Nanobody designs against a hemerythrin-like protein

The target is a hemerythrin-like domain-containing protein from Betaproteobacteria.

Target sequence: MNEIHMPTALLSGVAEMDDQHDRLFNEIVQVKCALLEVAGDHADGLALLSRFAEDLEAHFAWEEEAARAKGIPFDEGHFKEHRKITAFVQAKVGEVSRGECNIPALMVFMERCFETHVAQYDLKLGHDLQAAHAPR

Starting nanobody, numbered sequentially along its chain: QVQLVESGGGLVQAGGSLRLSCAASGSFSQIPLMGWYRQAPGKQREVVATSVTEDIIKYADSVKGRFTISRDNDKNTVDLQMNNLKPEDTADYYCRAKVSDRYRELYDYWGQGTQVTVSS

A model of the two together, with the target as the first chain:
Amino acid sequence: MNEIHMPTALLSGVAEMDDQHDRLFNEIVQVKCALLEVAGDHADGLALLSRFAEDLEAHFAWEEEAARAKGIPFDEGHFKEHRKITAFVQAKVGEVSRGECNIPALMVFMERCFETHVAQYDLKLGHDLQAAHAPR
Amino acid sequence: QVQLVESGGGLVQAGGSLRLSCAASGSFSQIPLMGWYRQAPGKQREVVATSVTEDIIKYADSVKGRFTISRDNDKNTVDLQMNNLKPEDTADYYCRAKVSDRYRELYDYWGQGTQVTVSS
């Protein structure tokens, strides 16, 4: 009950991938709440944002390794997008720590960026991973 | 809609204990913040304790060491264990929650309040 689940249109059909996506979306909401709470200390929100950055990078590595383990070539544009998103979020951790970030705008962008990434790349990867399980 | 229902208030002697509970019900995806606020007669509402996720807990200085906030995310409840109660703790106690919908938008909700009276 106290969790966000991916909408049906964004389910990859690979249970581990969909679970990781759910966890990352729940982290985004927690970061949003902590960073936008007026009475809150930005140090706690920053710690949650940093944890999200680490979990996001681990998730991207999981996707890349899942494909490699099944002999599926990982799409080059998908690789590039993983690197770009990781670098963006890391840069934002620094900007938030220095008080140099429009936090409401960042939260909207992170949510939309991750949703767009799932729709553009991860659904296809999920299909490819499932097809590798049923070779004939 | 989300509803917050408080329980556990009442009359207690100074030095005694009470446990307040607040249950969230309704349509929501996540409750990232739950907390307790209080308002004594003629005073402004003040924070008592808040929990942003299970990792971030804050207390007002006046209740540190005496009150403990805890959450049960399976039941969507937040409790306040109040020990060593003082007459100064007499107030209406209100549950607050920040709730997310399926689109990750955040909304504030407040309970109706529960009265705590601490007598000498």

All structures and binding outcomes described here come from computation, not measurement.

Problem: In the binder's CDR2, Lys58 forms a salt bridge with target Asp44. What does K58N do?

Solution: The modelled interaction gets stronger, and this design becomes the parent, the base for further mutations. Asn58 only grazes Asp44, while binder Gln30 gains packing against target Asn26 and binder Ser29 loses a backbone hydrogen bond to target Glu3. These contacts do not clearly explain the gain.

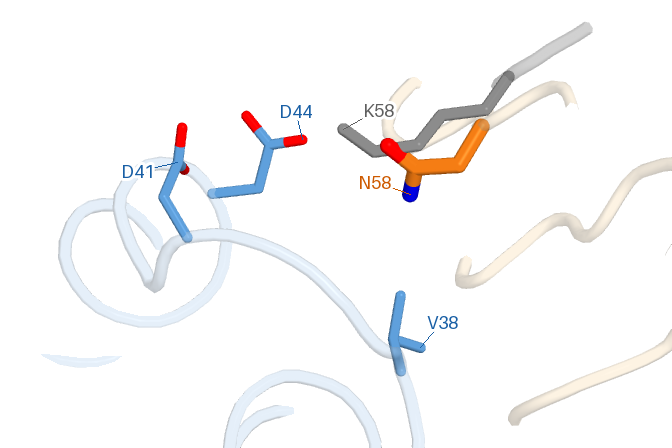
K58N, with the old side chain in gray, the new one in orange, and target Val38, Asp41 and Asp44 in blue. Throughout, dashed lines are the polar contacts of just the one model drawn; the description keeps to bonds found in a majority of the models.

Problem: Leu33 in CDR1 lightly touches target Glu37. How does L33R fare?

Solution: It scores far below the parent and is dropped. No reliable bound arrangement emerges. Despite the nearby acid, there may be too little room for a long, charged side chain.

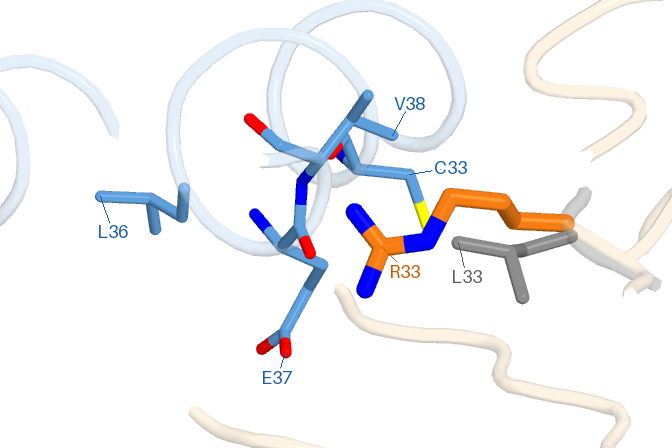
L33R laid onto the parent's pose, with target Cys33, Leu36, Glu37 and Val38.

Problem: Tyr103 in CDR3 just brushes target Glu111. What follows from Y103E?

Solution: The predicted effect is negative, so tyrosine stays. Glu103 finds no steady partner, and binder Arg104 stops packing against Glu111. Repulsion between the two glutamates is a plausible cause.

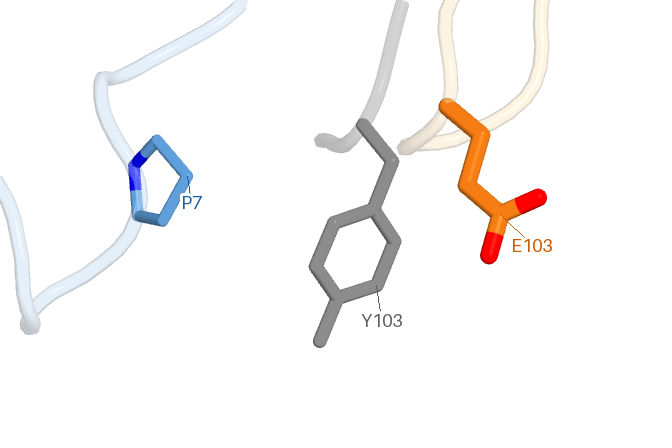
Y103E, shown with target Pro7.

Problem: Binder Gln30, in CDR1, rests against target Asn26 and hydrogen-bonds to its side chain and backbone. What happens with Q30F?

Solution: The calculation disfavors it, and the parent stands. The variant cannot be placed on the target with confidence, perhaps because a phenyl ring cannot replace the amide's hydrogen bonds.

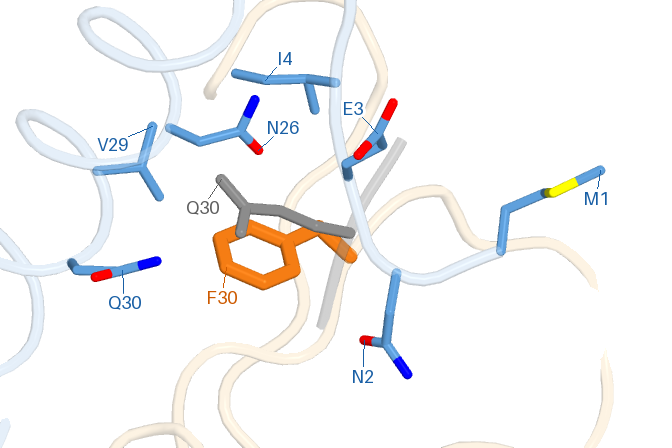
Q30F beside the target's N-terminal residues and its Asn26, Val29 and Gln30.

Problem: Ile56 in CDR2 lies against target Asp44 and Leu48. Is I56K expected to help or hurt?

Solution: It is expected to hurt badly and is not kept. The binding mode becomes uncertain. Lysine could in principle pair with Asp44, but probably covers the nonpolar Leu48 less well than isoleucine.

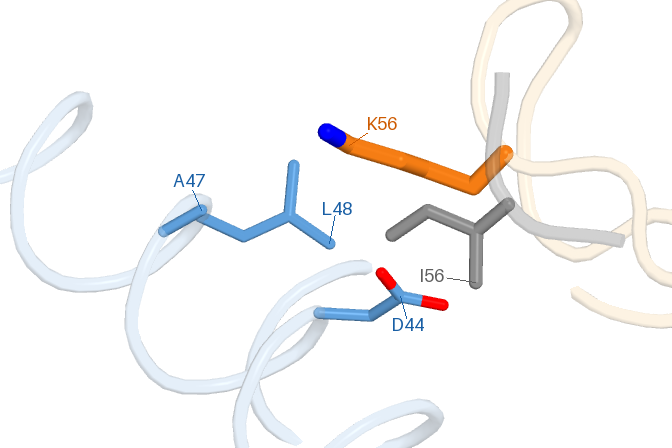
I56K with target Asp44, Ala47 and Leu48.

Problem: Phe28 in CDR1 makes marginal contact with target Asn2. What does F28S change?

Solution: The design scores about level with the parent, which is retained. Ser28 has no lasting target contact, and the ring it replaces seems to contribute little.

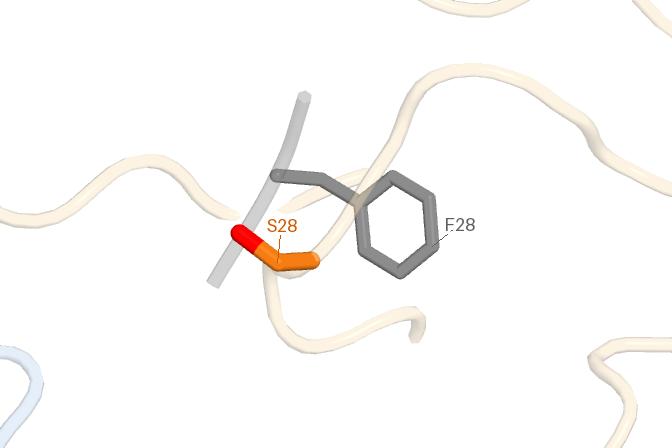
F28S, with the old binder laid onto the new pose and no target residue near enough to draw.

Problem: Ser29 in CDR1 also only skims target Asn2. How does S29T compare?

Solution: The predicted effect is neutral, and serine stays. Thr29 packs against target His5, and binder Leu33 against target Glu37, but these added contacts bring no evident benefit.

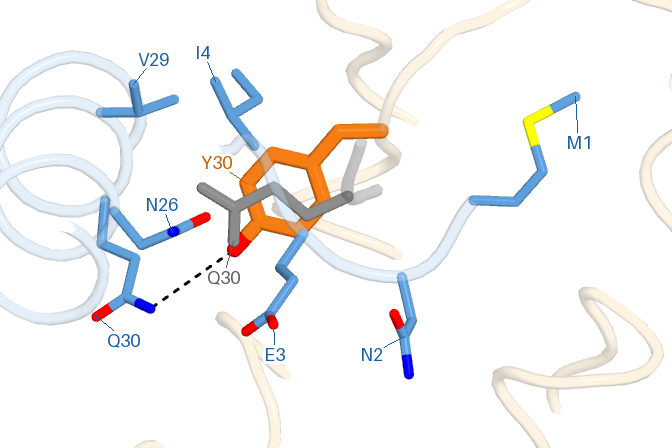
S29T with target Asn2, Glu3, Ile4, His5 and Asn26.

Problem: Binder Gln30 still hydrogen-bonds to target Asn26. What is the effect of Q30Y?

Solution: The modelled interaction gets much weaker, and the mutation is discarded. No dependable complex is predicted. Tyrosine can form hydrogen bonds, but its hydroxyl sits beyond a rigid ring and is unlikely to reproduce the amide's geometry.

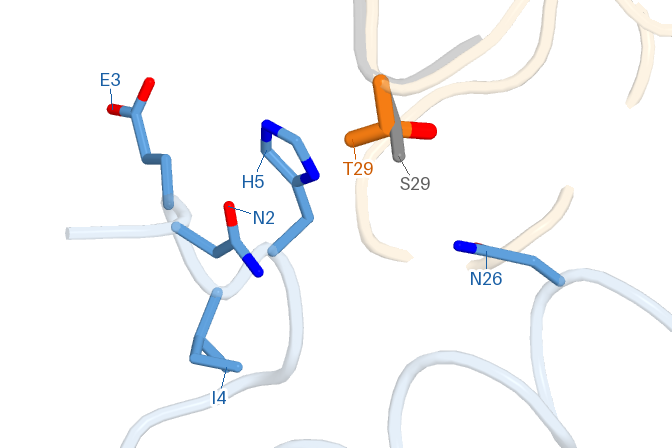
Q30Y beside the target's N-terminal residues and its Asn26, Val29 and Gln30.

Problem: Arg104 in CDR3 lies across target Phe25, Val29 and Glu111, and forms salt bridges with Glu111 and Glu115. What does R104G do?

Solution: It scores below the parent and is set aside. Gly104 makes only a backbone hydrogen bond to target Lys32. The cost probably reflects lost packing, lost charge pairing or both.

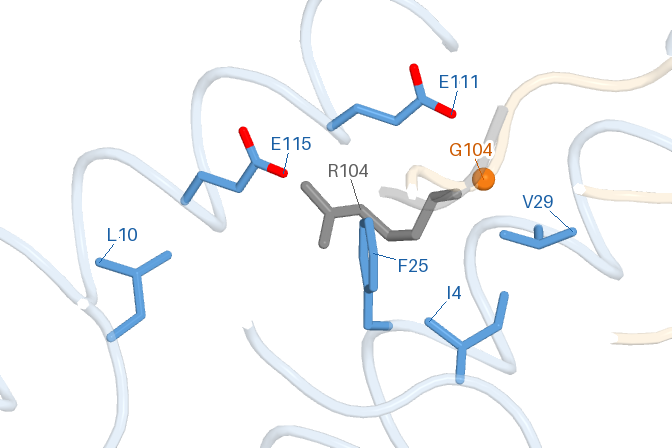
R104G with target Ile4, Leu10, Phe25, Val29, Glu111 and Glu115.

Problem: Q30G removes the binder side chain that packs against and hydrogen-bonds to target Asn26. How does it fare?

Solution: The predicted effect is strongly negative, so glutamine remains. The binder's placement is uncertain. Since glycine and both aromatic residues do poorly, bulk alone is an unlikely explanation, and the amide's hydrogen bonds appear to matter.

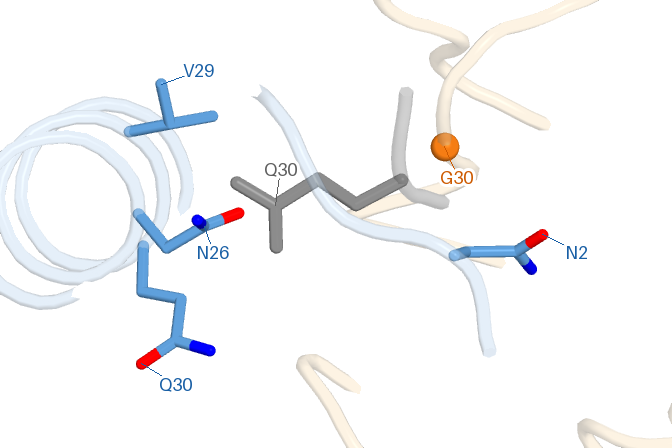
Q30G with target Asn2, Asn26, Val29 and Gln30.

Problem: Lys98 in CDR3 contacts target Cys33 and Glu37, forming a salt bridge with the latter. What comes of K98L?

Solution: It is heavily disfavored by the calculation and is dropped. No trustworthy pose results. Leucine offers hydrocarbon for packing but no charge, which suggests that pairing with Glu37 is important here.

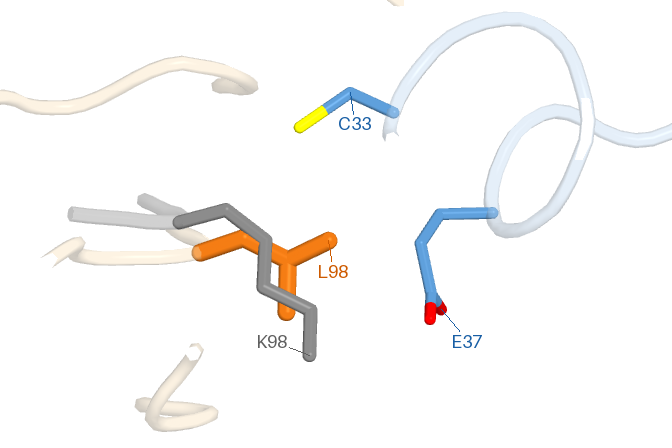
K98L with target Cys33 and Glu37.

Problem: Val52 in CDR2 is in light contact with target Gln30 and Ala34. What happens with V52Y?

Solution: The design scores above the parent and replaces it. Tyr52 packs against target Cys33, Ala34, Asp44 and Leu48, although binder Thr53 loses its packing with target Gln30, as does binder Arg104 with target Glu111. The ring likely fills a space between helices that valine cannot span.

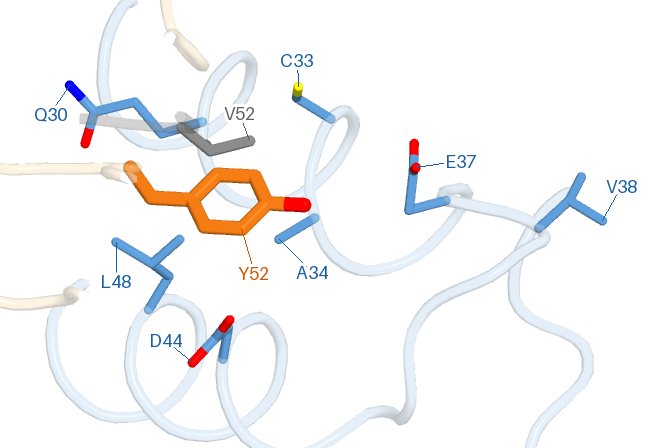
V52Y with target Gln30, Cys33, Ala34, Glu37, Asp44 and Leu48.

Problem: In the parent carrying K58N and V52Y, Arg96 of CDR3 forms a salt bridge with target Glu37. What does R96F do?

Solution: The modelled interaction weakens sharply, and arginine stays. Phe96 has no stable contact with the target. Binder Gln30 loses a hydrogen bond to target Asn26, while binder Arg104 gains packing with target Ile4 and Glu111. The lost polar contacts may together contribute, but the cause is uncertain.

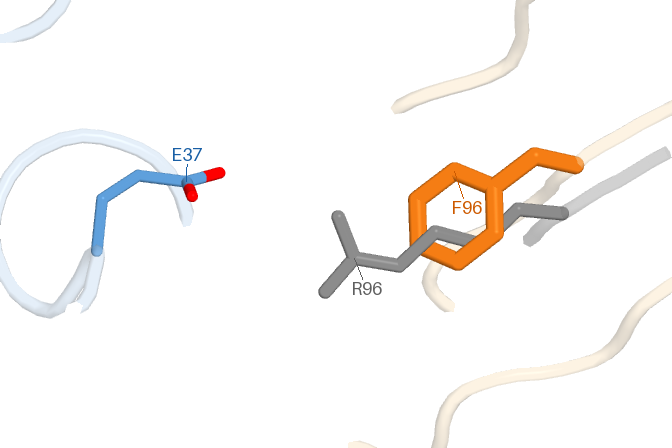
R96F, shown with target Glu37.

Problem: Binder Arg104 now rests on target Phe25 and Val29 and pairs with Glu111 and Glu115. How does R104W compare?

Solution: The predicted effect is positive, making this the new parent. Trp104 packs against target Phe25, Ile28, Val29, Glu111, Phe114 and Glu115, hydrogen-bonds to Glu115 and makes a backbone hydrogen bond to Lys32. Covering this largely nonpolar patch with an indole seems worth more than the salt bridges. Elsewhere, binder Ser29 gains a hydrogen bond to the backbone of target His5, and binder Tyr103 meets target Pro7. Binder Phe28 loses packing with target Asn2, and binder Gln30 its bond to the backbone of target Asn26.

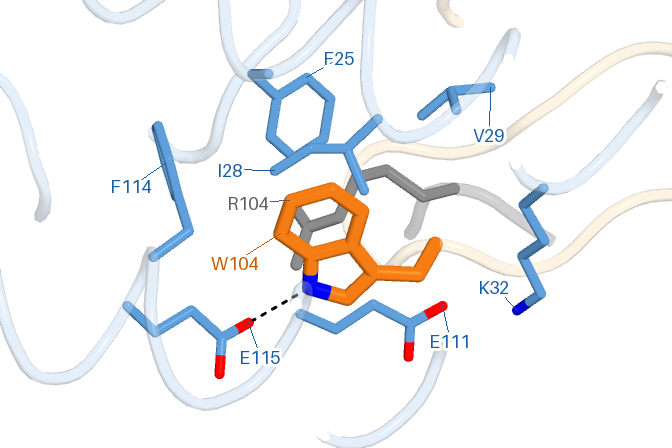
R104W with target Phe25, Ile28, Val29, Lys32, Glu111, Phe114 and Glu115.

Problem: With R104W carried forward, binder Arg96 still pairs with target Glu37. What follows from R96S?

Solution: It is expected to hurt greatly and is rejected. The prediction settles on no clear binding mode. Serine lacks both the charge and the bulk of arginine, and either loss might contribute.

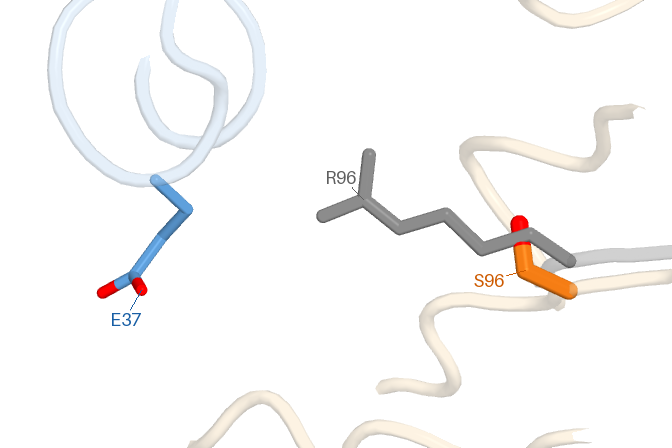
R96S, shown with target Glu37.

Problem: Binder Ile56 continues to touch target Asp44 and Leu48. What does I56K do in this parent?

Solution: The modelled interaction gets weaker, though by less than before, and isoleucine is kept. Lys56 still lies against Asp44 but forms no salt bridge and loses Leu48, supporting the idea that nonpolar packing matters here.

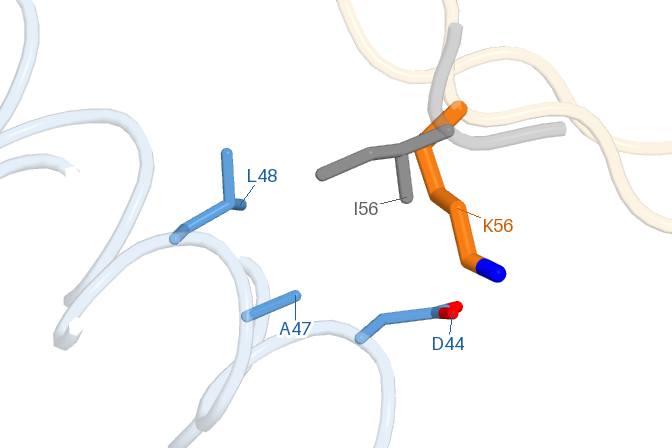
I56K with target Asp44, Ala47 and Leu48.

Problem: R96Y puts tyrosine in place of the binder arginine that pairs with target Glu37. What is the result?

Solution: It scores about the same as the parent, which stays. Tyr96 makes no steady target contact, so the salt bridge appears dispensable in this design. The contacts do not explain why tyrosine is tolerated when serine, and phenylalanine in an earlier parent, are not.

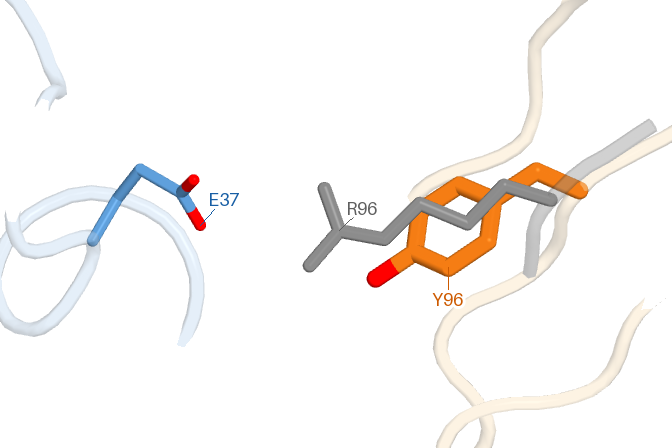
R96Y, shown with target Glu37.

Problem: Binder Tyr103 now leans on target Pro7. What does Y103L change?

Solution: The calculation shows no clear preference, and the parent is retained. Leu103 has no persistent target contact, so packing against Pro7 seems minor. The earlier penalty for glutamate here more likely comes from its charge than from losing the ring.

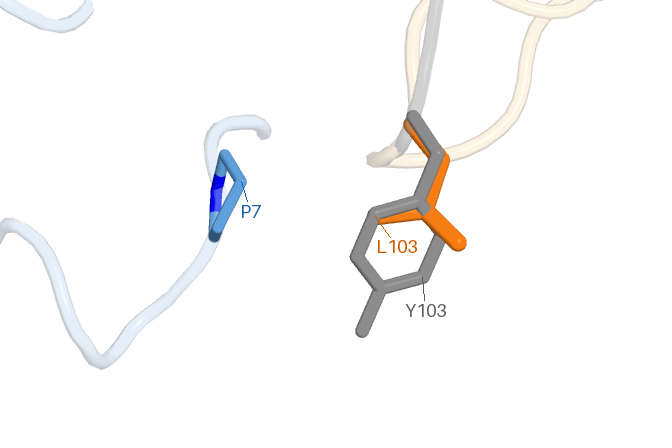
Y103L, shown with target Pro7.

The best design overall carries V52Y, K58N and R104W. It scores far above the start, and its interface is predicted with confidence.

Final sequence: QVQLVESGGGLVQAGGSLRLSCAASGSFSQIPLMGWYRQAPGKQREVVATSYTEDIINYADSVKGRFTISRDNDKNTVDLQMNNLKPEDTADYYCRAKVSDRYWELYDYWGQGTQVTVSS

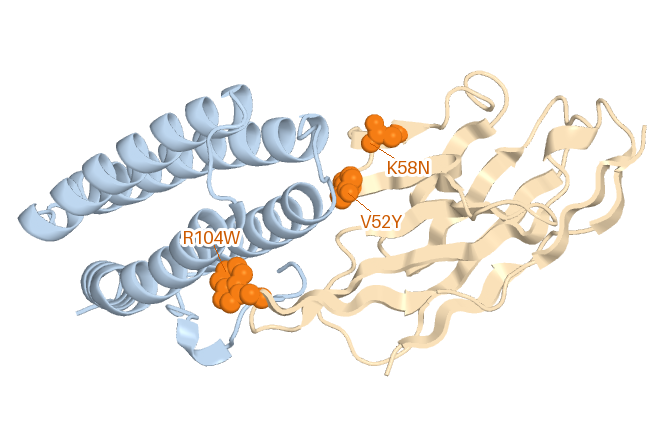
The whole final complex, with the target in pale blue, the binder in pale orange and the side chains that differ from the start as orange spheres.

The predictions favor large aromatic side chains at two sites on the target's helices: binder Tyr52 against Cys33, Ala34 and Asp44, and binder Trp104 over Phe25, Ile28, Val29 and Phe114. Around them, nonpolar binder residues complete the packing, with Ile56 on target Leu48, and Pro32, Leu33 and Leu106 around target Cys33.

Among polar binder residues, the predictions favor Gln30 for hydrogen bonding to target Asn26, and the positive Lys98 opposite target Glu37. Arg96 also pairs with that acid, though tyrosine scores similarly there. Asparagine is preferred to lysine at position 58 and hydrogen-bonds to target Asp44 in the final model. Binder Arg102 bonds to the target backbone from Ile4 to Met6, but its contribution is untested.

The calculations argue against aromatic residues or glycine at binder position 30, arginine at 33, lysine at 56, serine or phenylalanine at 96, leucine at 98, glutamate at 103 and glycine at 104. The uncharged substitutions tried at 28, 29 and 103 make little difference. Although the site has several acidic residues, a side chain that fits the surface is often favored over one that simply offers the opposite charge.